Substitutions in an antibody Fv modeled against a bacterial acyl carrier protein

A helical glutamate, flanked by small aliphatic side chains, marked the site modeled on this bacterial acyl carrier protein. Because structures and outcomes were computed, every effect on binding below is a prediction and none is a measurement.

Target: MDAQTLHDKLTGVFRAVFGSDTLTVTDATTAADVEGWDSLAQINLVVGAEEAFAVRFAVAEIRALKDVGGFKALIATKIQAAGR

Starting Fv: VH: QVQLQQSDAELVKPGASVKISCKASGYSSTFSVMHWAKQKPEQGLEWIGYIDTFDSLTKYNEKFKGKATLTADKSSSTAYMQLNSLTSEDSAVYFCKRLSLQHWGQGTTLTVSS VL: DIQMTQSPASLSVSVGETVTITCRASENISFLGAWYQQKQGKSPQLLVYAADENADGVPSRFSGSGSGTQYSLKINSLQSEDFGSYYCQHVKIDSWTFGGGTRLEIK

Antibody residues carry the prefix HC (heavy chain) or LC (light chain), and unprefixed residues belong to the target. Numbering is sequential along each chain and follows no antibody scheme.

The glutamate, Glu51, initially hydrogen-bonded with HC His35, HC Tyr50 and LC Trp96. HC Asp52 and HC Asp55 formed salt bridges with Lys9, while the light chain covered Leu40, Ile43 and Val59. Each step was built on and compared with the reference, the best design up to that point.

Step 1. Predicted affinity after HC Ser100 to Lys and LC Tyr49 to Leu was reduced. The CDR-H3 serine had only grazed Asn44, whereas the framework tyrosine had rested against Ser39, Leu40 and Ile43. The variant had no reliable pose, so new contacts could not be assigned, and the starting design remained the reference.

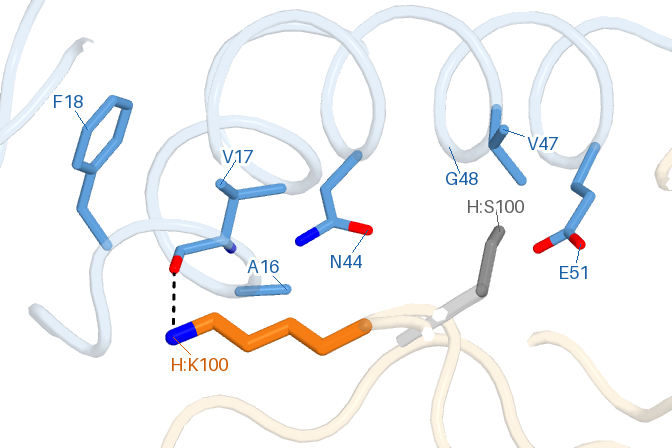
HC Ser100 to Lys near Asn44, Val47 and Glu51, with the old side chain gray, the new one orange and target residues blue. Each close-up shows one of several predicted models, with close polar atoms joined by dashes; the description keeps to bonds found in a majority of the models.

Step 2. The variant combining HC Asp52 to Trp, HC Leu57 to Met, LC Leu32 to Arg and LC Lys92 to Phe was predicted to bind more strongly. In CDR-H2, the tryptophan traded a Lys9 salt bridge for packing against Lys9, Val13 and Ala52, and the methionine also reached Ala52. In CDR-L1, where leucine had skimmed Ile43, arginine paired with Glu50 and took over the hydrogen bond from LC Lys92 to the Phe57 backbone. LC Phe92 lay against Arg56. Added nonpolar burial and charge pairing may both have helped, and all four substitutions were kept.

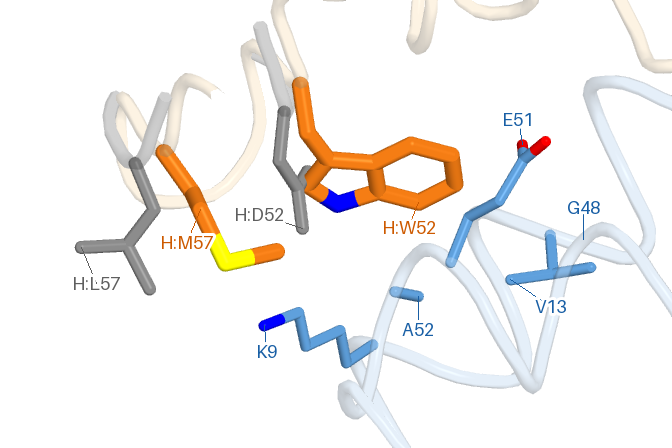
HC Asp52 to Trp and HC Leu57 to Met, with Lys9, Val13 and Ala52.

Step 3. With HC Trp52 to Leu and LC Arg32 to Trp installed, the Fv was expected to be an inferior binder. The smaller leucine touched Glu51 and Ala52 but missed Lys9 and Val13. LC Trp32 packed against Val46 and Val47, giving up the Glu50 salt bridge and Phe57 hydrogen bond. Either loss could explain the result, and the reference stood.

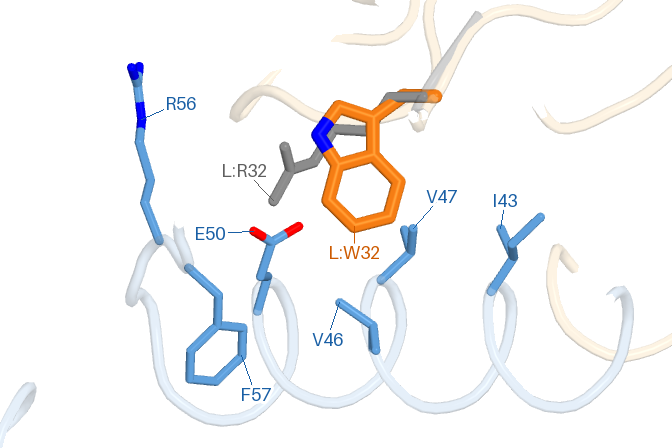
LC Arg32 to Trp, with Val46, Val47, Glu50 and Phe57.

Step 4. Following HC Phe31 to Val, HC Ser56 to Asp and HC Ser100 to Ile, the modeled complex showed improved binding. HC positions 31 and 56 had no stable target contact before or after. HC Ile100 met Val47, as the serine had in the reference, and perhaps offered a better nonpolar match, although the contacts explained little. All three were carried forward.

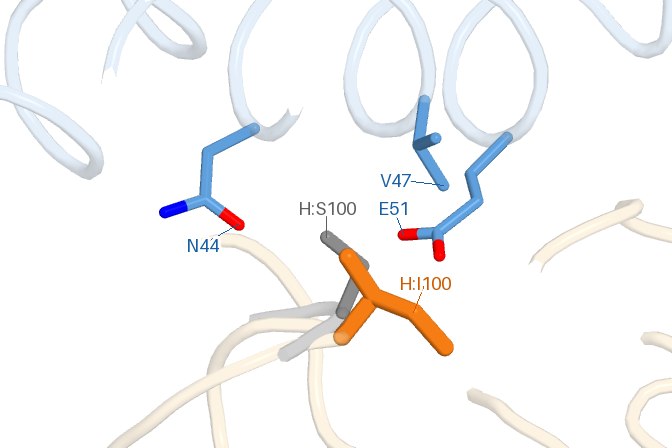
HC Ser100 to Ile, with Asn44, Val47 and Glu51.

Step 5. Modeling of HC Leu99 to Tyr and LC Tyr49 to Asp indicated greatly impaired binding. The leucine had fitted against Ala16, Val17 and Asn44, and the tyrosine against Ser39 and Leu40. No dependable pose emerged. Crowding in CDR-H3 or a charge beside nonpolar Leu40 may have been responsible, and neither substitution was kept.

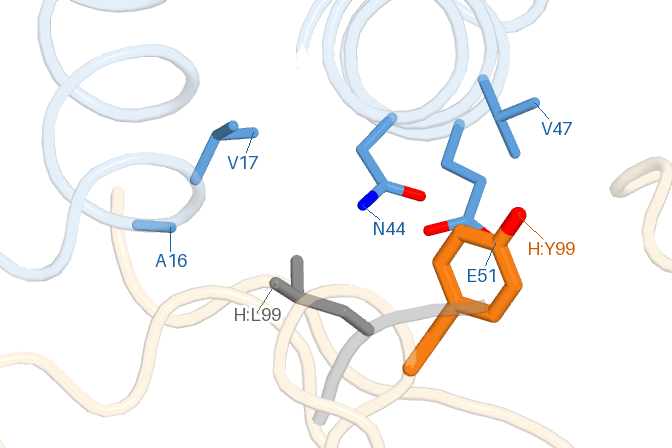
HC Leu99 to Tyr, with Ala16, Val17 and Asn44.

Step 6. Computed affinity after HC Ser28 to Pro and LC Val91 to Phe was improved. The CDR-H1 proline, like the serine, only brushed Asp21. In CDR-L3, valine had reached Val47, while phenylalanine spanned both Ile43 and Val47, and LC Phe31 gained contact with Ile62. Fuller coverage of this hydrophobic face was a plausible cause. The pair entered the reference.

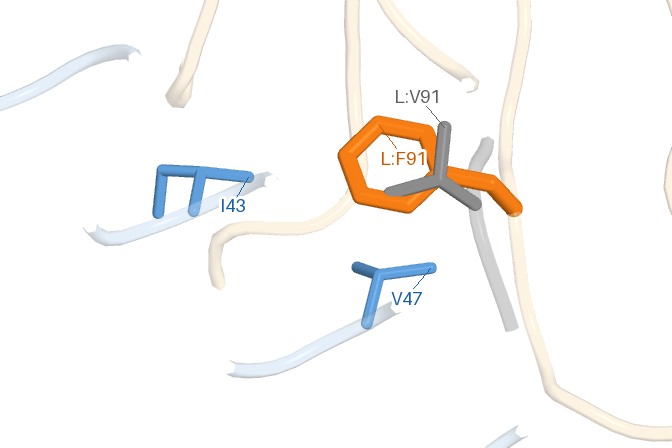
LC Val91 to Phe, with Ile43 and Val47.

Step 7. The variant with HC Pro28 to Leu and HC Phe54 to Tyr was predicted to bind less strongly. HC Leu28 packed against Asp21 and hydrogen-bonded to it through its own backbone, and HC Tyr54 kept the ring contact with Lys9. Elsewhere, HC Trp52 lost Ala16 and LC Trp96 lost its packing on Glu51, which may have outweighed the new bond. The reference was unchanged.

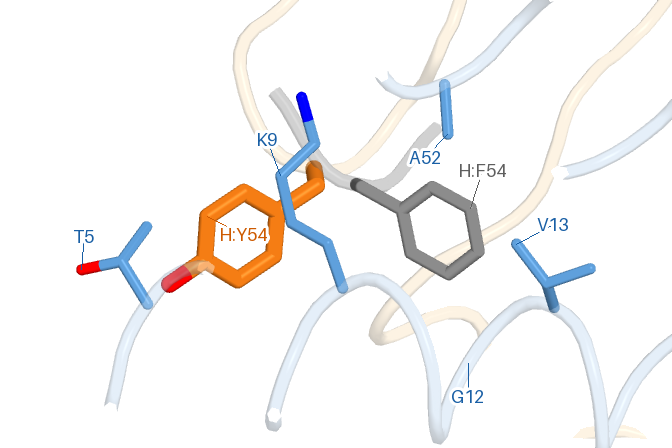
HC Phe54 to Tyr, with Lys9, Gly12 and Val13.

Step 8. With HC Phe54 to Tyr and HC Asp55 to Phe installed, the Fv was modeled as a superior binder. The ring at HC position 54 moved from Lys9 to Gly12. HC Phe55 gave up the aspartate's salt bridge and covered Lys9, Gly12, Val13 and Ala52. Glycine leaves a helix surface open to a flat ring, which may have been worth more than an exposed ion pair. Both substitutions were adopted.

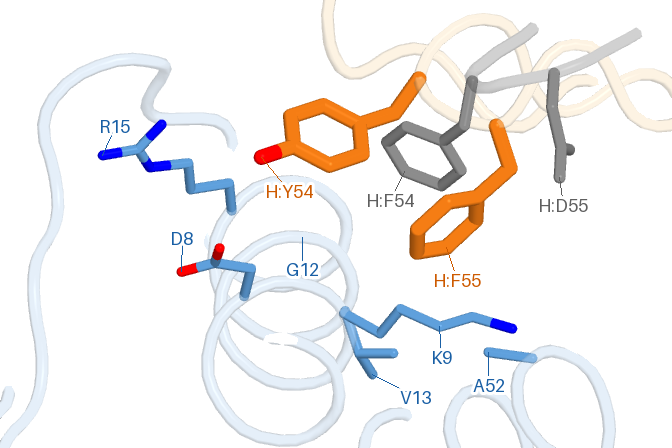
HC Asp55 to Phe and HC Phe54 to Tyr, with Lys9, Gly12, Val13 and Ala52, the old binder overlaid on the new pose.

Step 9. Following HC Arg98 to Gly, LC Tyr49 to Trp and LC Phe92 to Tyr, predicted binding was severely impaired. The arginine had hydrogen-bonded to the backbone of Ala16 and Val17, which a glycine has no side chain to reach. LC Tyr49 had combined its packing with a bond to the Leu40 backbone, and LC Phe92 had touched Arg56. No credible pose separated these effects, and the variant was dropped.

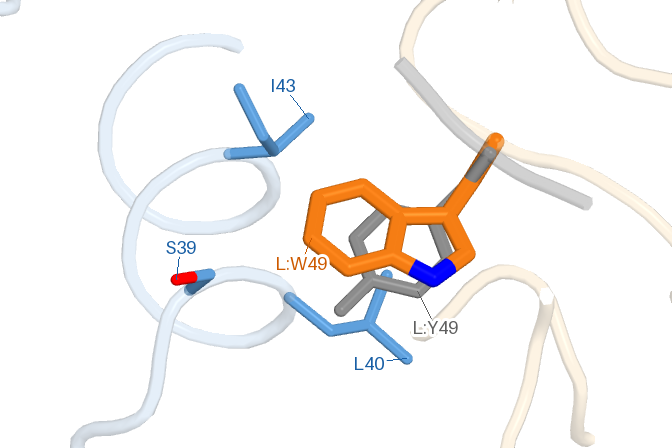
LC Tyr49 to Trp, with Ser39, Leu40 and Ile43.

Step 10. Modeling of HC Ile100 to Ser and LC Phe31 to Asn indicated much weaker binding. The serine left Val47 and hardly reached Asn44. The asparagine replaced packing against Ile43, Val59 and Ile62 with a glancing contact at Val59. Two nonpolar contacts had gone without polar compensation, a likely reason for the decline, and the reference was retained.

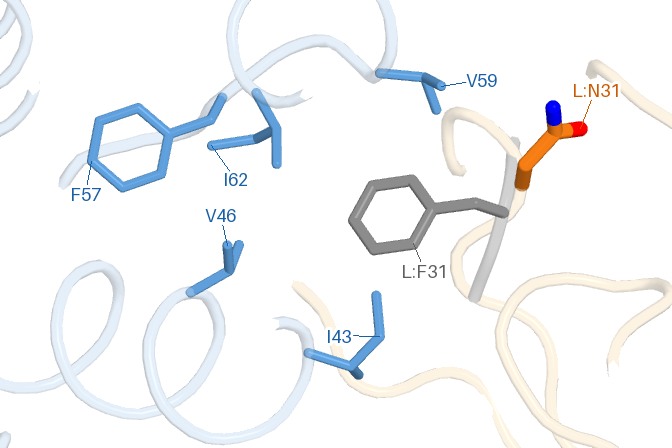
LC Phe31 to Asn, with Ile43, Val59 and Ile62.

Step 11. Predicted affinity after HC Thr30 to Ser and HC Val31 to Leu was essentially unchanged. HC Val31 had by then settled against Arg15, Ala16 and the Gly19 to Asp21 loop, whereas leucine found no lasting contact. New hydrogen bonds from HC Ser30 to Asp21 and HC Ser32 to the Ala16 backbone possibly offset that loss. The reference stayed in place.

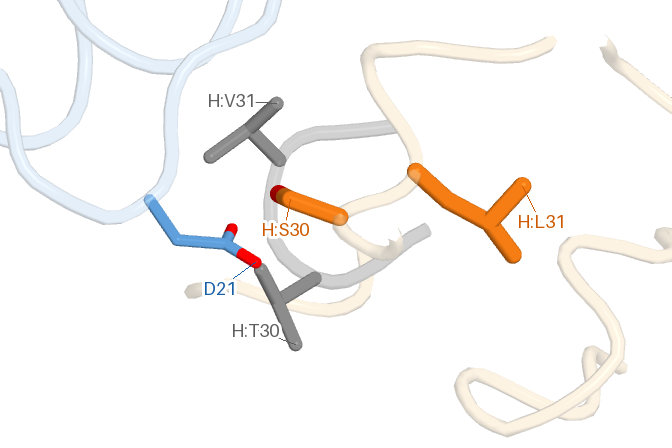
HC Val31 to Leu and HC Thr30 to Ser, with Asp21, the old binder overlaid on the new pose.

Step 12. The variant carrying HC Tyr50 to Ser and LC Phe92 to Leu was expected to bind less strongly. LC Leu92 preserved contact with Arg56, but the short serine lost the tyrosine's packing and hydrogen bond at Glu51. HC Lys59 also lost its salt bridge there. New bonds to Glu51 from HC Trp52 and HC Lys59 apparently did not compensate, and the pair was discarded.

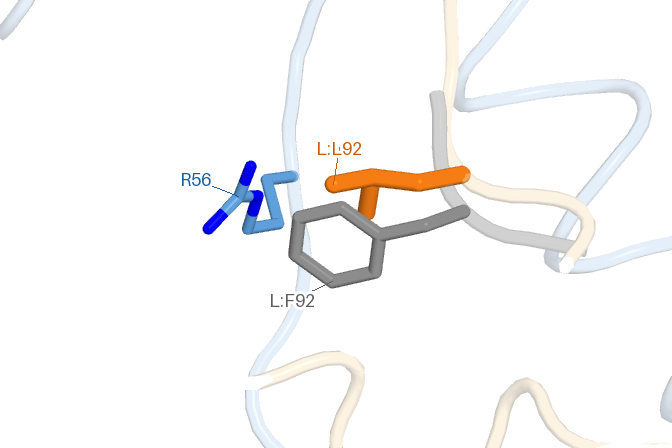
LC Phe92 to Leu, with Arg56.

Step 13. With LC Tyr49 to Glu and LC Phe91 to Asn installed, the Fv was predicted to be a far inferior binder. The two rings had together covered Ser39, Leu40, Ile43 and Val47. Polar replacements presumably suited this largely hydrophobic stretch poorly, although the pose was too uncertain to show how. Neither was retained.

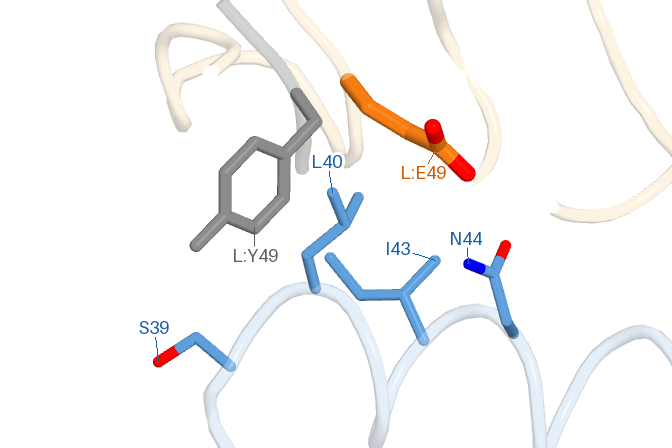
LC Tyr49 to Glu, with Ser39, Leu40 and Ile43.

Step 14. Following HC Arg98 to Lys, LC Phe31 to Tyr and LC Tyr49 to Asn, modeled binding was greatly impaired. Lysine kept the charge but neither backbone bond, suggesting that arginine's branched set of donors mattered. LC Tyr31 still covered Val59 and Ile62, exchanging Ile43 for Val46. LC Asn49 scarcely reached Leu40 and Ile43 and lost the Leu40 hydrogen bond. The reference held.

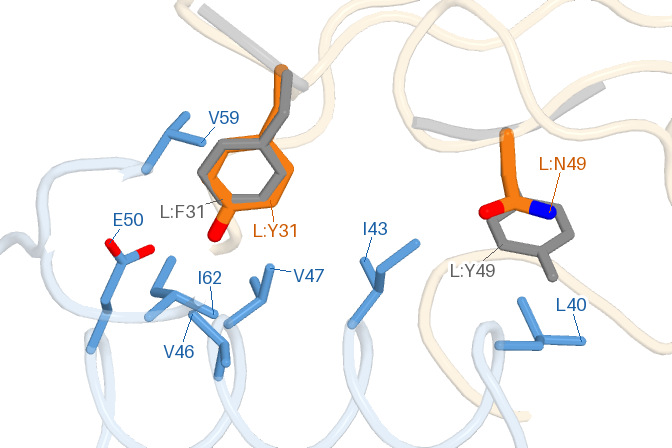
LC Phe31 to Tyr and LC Tyr49 to Asn, with Leu40, Ile43, Val46, Val59 and Ile62.

Step 15. Modeling of HC Thr30 to Ile, HC Phe55 to Tyr and HC Arg98 to Asn indicated sharply impaired binding. The isoleucine lost only a marginal Asp21 contact. The tyrosine retained Lys9 and bonded to its backbone but left Gly12, Val13 and Ala52, while the asparagine no longer reached Ala16 or Val17. These last two changes seemed the likelier causes, and all three were set aside.

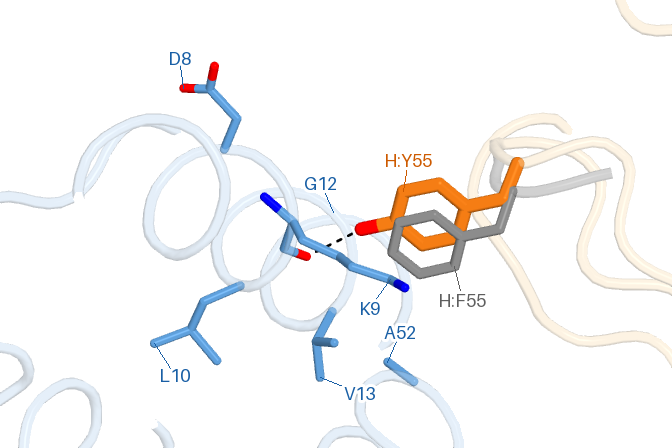
HC Phe55 to Tyr, with Lys9, Gly12, Val13 and Ala52.

Step 16. Computed affinity after HC Val31 to Asp, HC Leu99 to Trp and LC Phe92 to Tyr was reduced. The tryptophan exchanged Val17 for Val47, Gly48 and Glu51 and bonded to the Asn44 backbone, while the tyrosine added a hydrogen bond to Arg56. The aspartate made a backbone bond to Asp21 but lost the valine's packing and brought two negative charges together. Repulsion may have outweighed the gains, and the reference was kept.

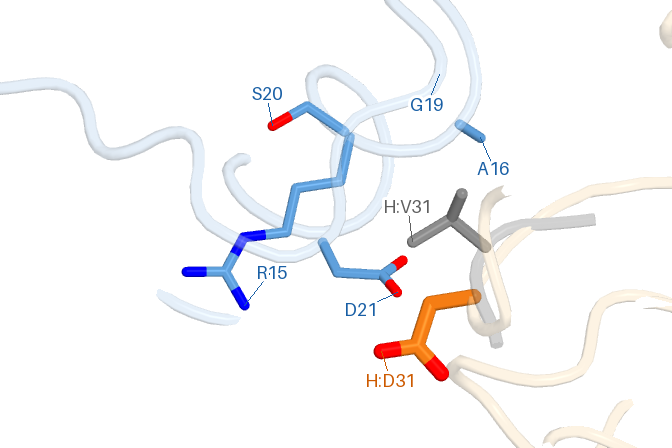
HC Val31 to Asp, with Arg15, Ala16 and Asp21.

Step 17. The variant combining HC Val31 to Arg, HC Trp52 to Tyr, HC Ile100 to Leu and LC Phe92 to Met was predicted to bind less strongly. The leucine and methionine maintained contact with Val47 and Arg56, respectively. The arginine only skirted Ala16 and Asp21, forming no salt bridge, and the tyrosine kept Ala52 but lost Val13, Ala16 and Gly48. Thinner packing was a likely cause, and the variant was not adopted.

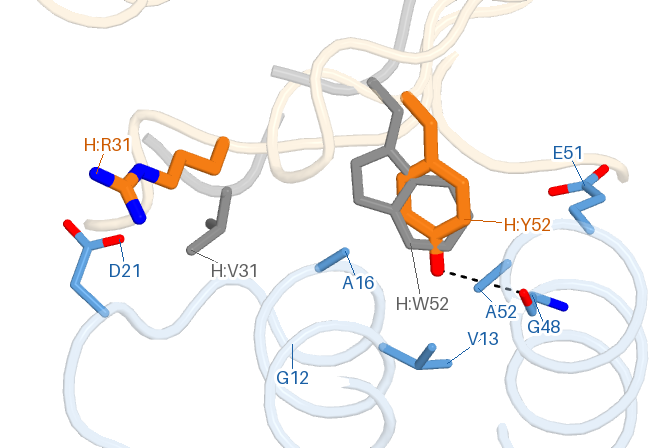
HC Trp52 to Tyr and HC Val31 to Arg, with Val13, Ala16, Asp21, Gly48 and Ala52.

Step 18. With LC Ser30 to Asp and LC Phe31 to Glu installed, the Fv was expected to be a superior binder. Where serine had grazed Val59, aspartate packed against it and hydrogen-bonded to its backbone. The glutamate gave up Ile43, Val59 and Ile62 for a salt bridge with Arg63. Unlike the asparagine of step 10, it had found a charged partner, which may have repaid the lost packing. Both substitutions were kept.

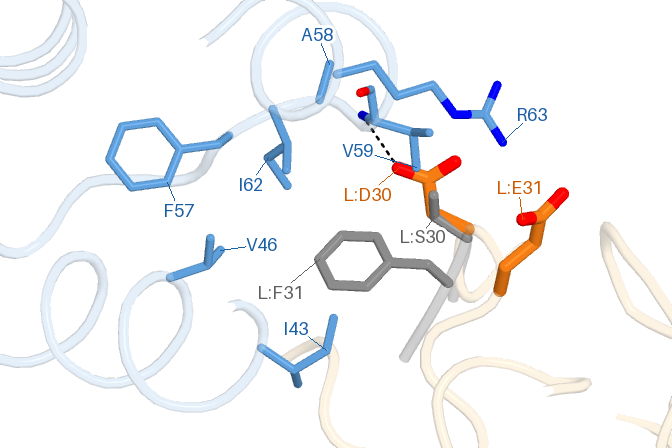
LC Phe31 to Glu and LC Ser30 to Asp, with Ile43, Val59, Ile62 and Arg63.

The best design overall came from step 18 and included the substitutions of steps 2, 4, 6 and 8. It had a confidently modeled interface and was predicted to bind far better than the starting Fv.

Final Fv: VH: QVQLQQSDAELVKPGASVKISCKASGYPSTVSVMHWAKQKPEQGLEWIGYIWTYFDMTKYNEKFKGKATLTADKSSSTAYMQLNSLTSEDSAVYFCKRLILQHWGQGTTLTVSS VL: DIQMTQSPASLSVSVGETVTITCRASENIDERGAWYQQKQGKSPQLLVYAADENADGVPSRFSGSGSGTQYSLKINSLQSEDFGSYYCQHFFIDSWTFGGGTRLEIK

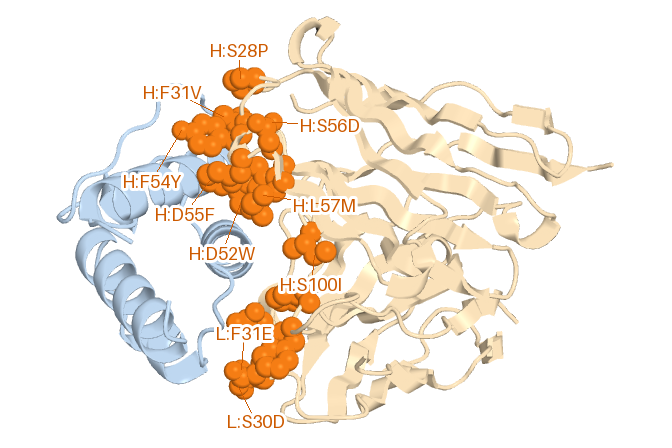
The final complex, with the target pale blue, the binder pale orange and side chains that differ from the start as orange spheres.

Because substitutions were always grouped, preferences at single positions remained inferences. The predictions favored aromatic cover on two helical patches: HC Trp52 and HC Phe55 over Gly12, Val13, Ala16 and Ala52, and LC Tyr49 and LC Phe91 over Leu40, Ile43 and Val47. They also favored compact nonpolar residues at HC positions 28 and 31 beside the Gly19 to Asp21 loop, and tentatively isoleucine at HC position 100, although it made no firm contact in the final model.

The favored polar groups had specific partners. HC Arg98 bonded to the Ala16 and Val17 backbone, HC Tyr50 to Glu51 and LC Asp30 to the Val59 backbone, while LC Arg32 paired with Glu50 and LC Glu31 with Arg63. Salt bridges to Lys9 appeared dispensable. The predictions argued most consistently against replacing LC Tyr49 or HC Arg98, and also against a smaller side chain at HC position 52, a charge at HC position 31, and giving up hydrophobic packing for polar groups that found no partner.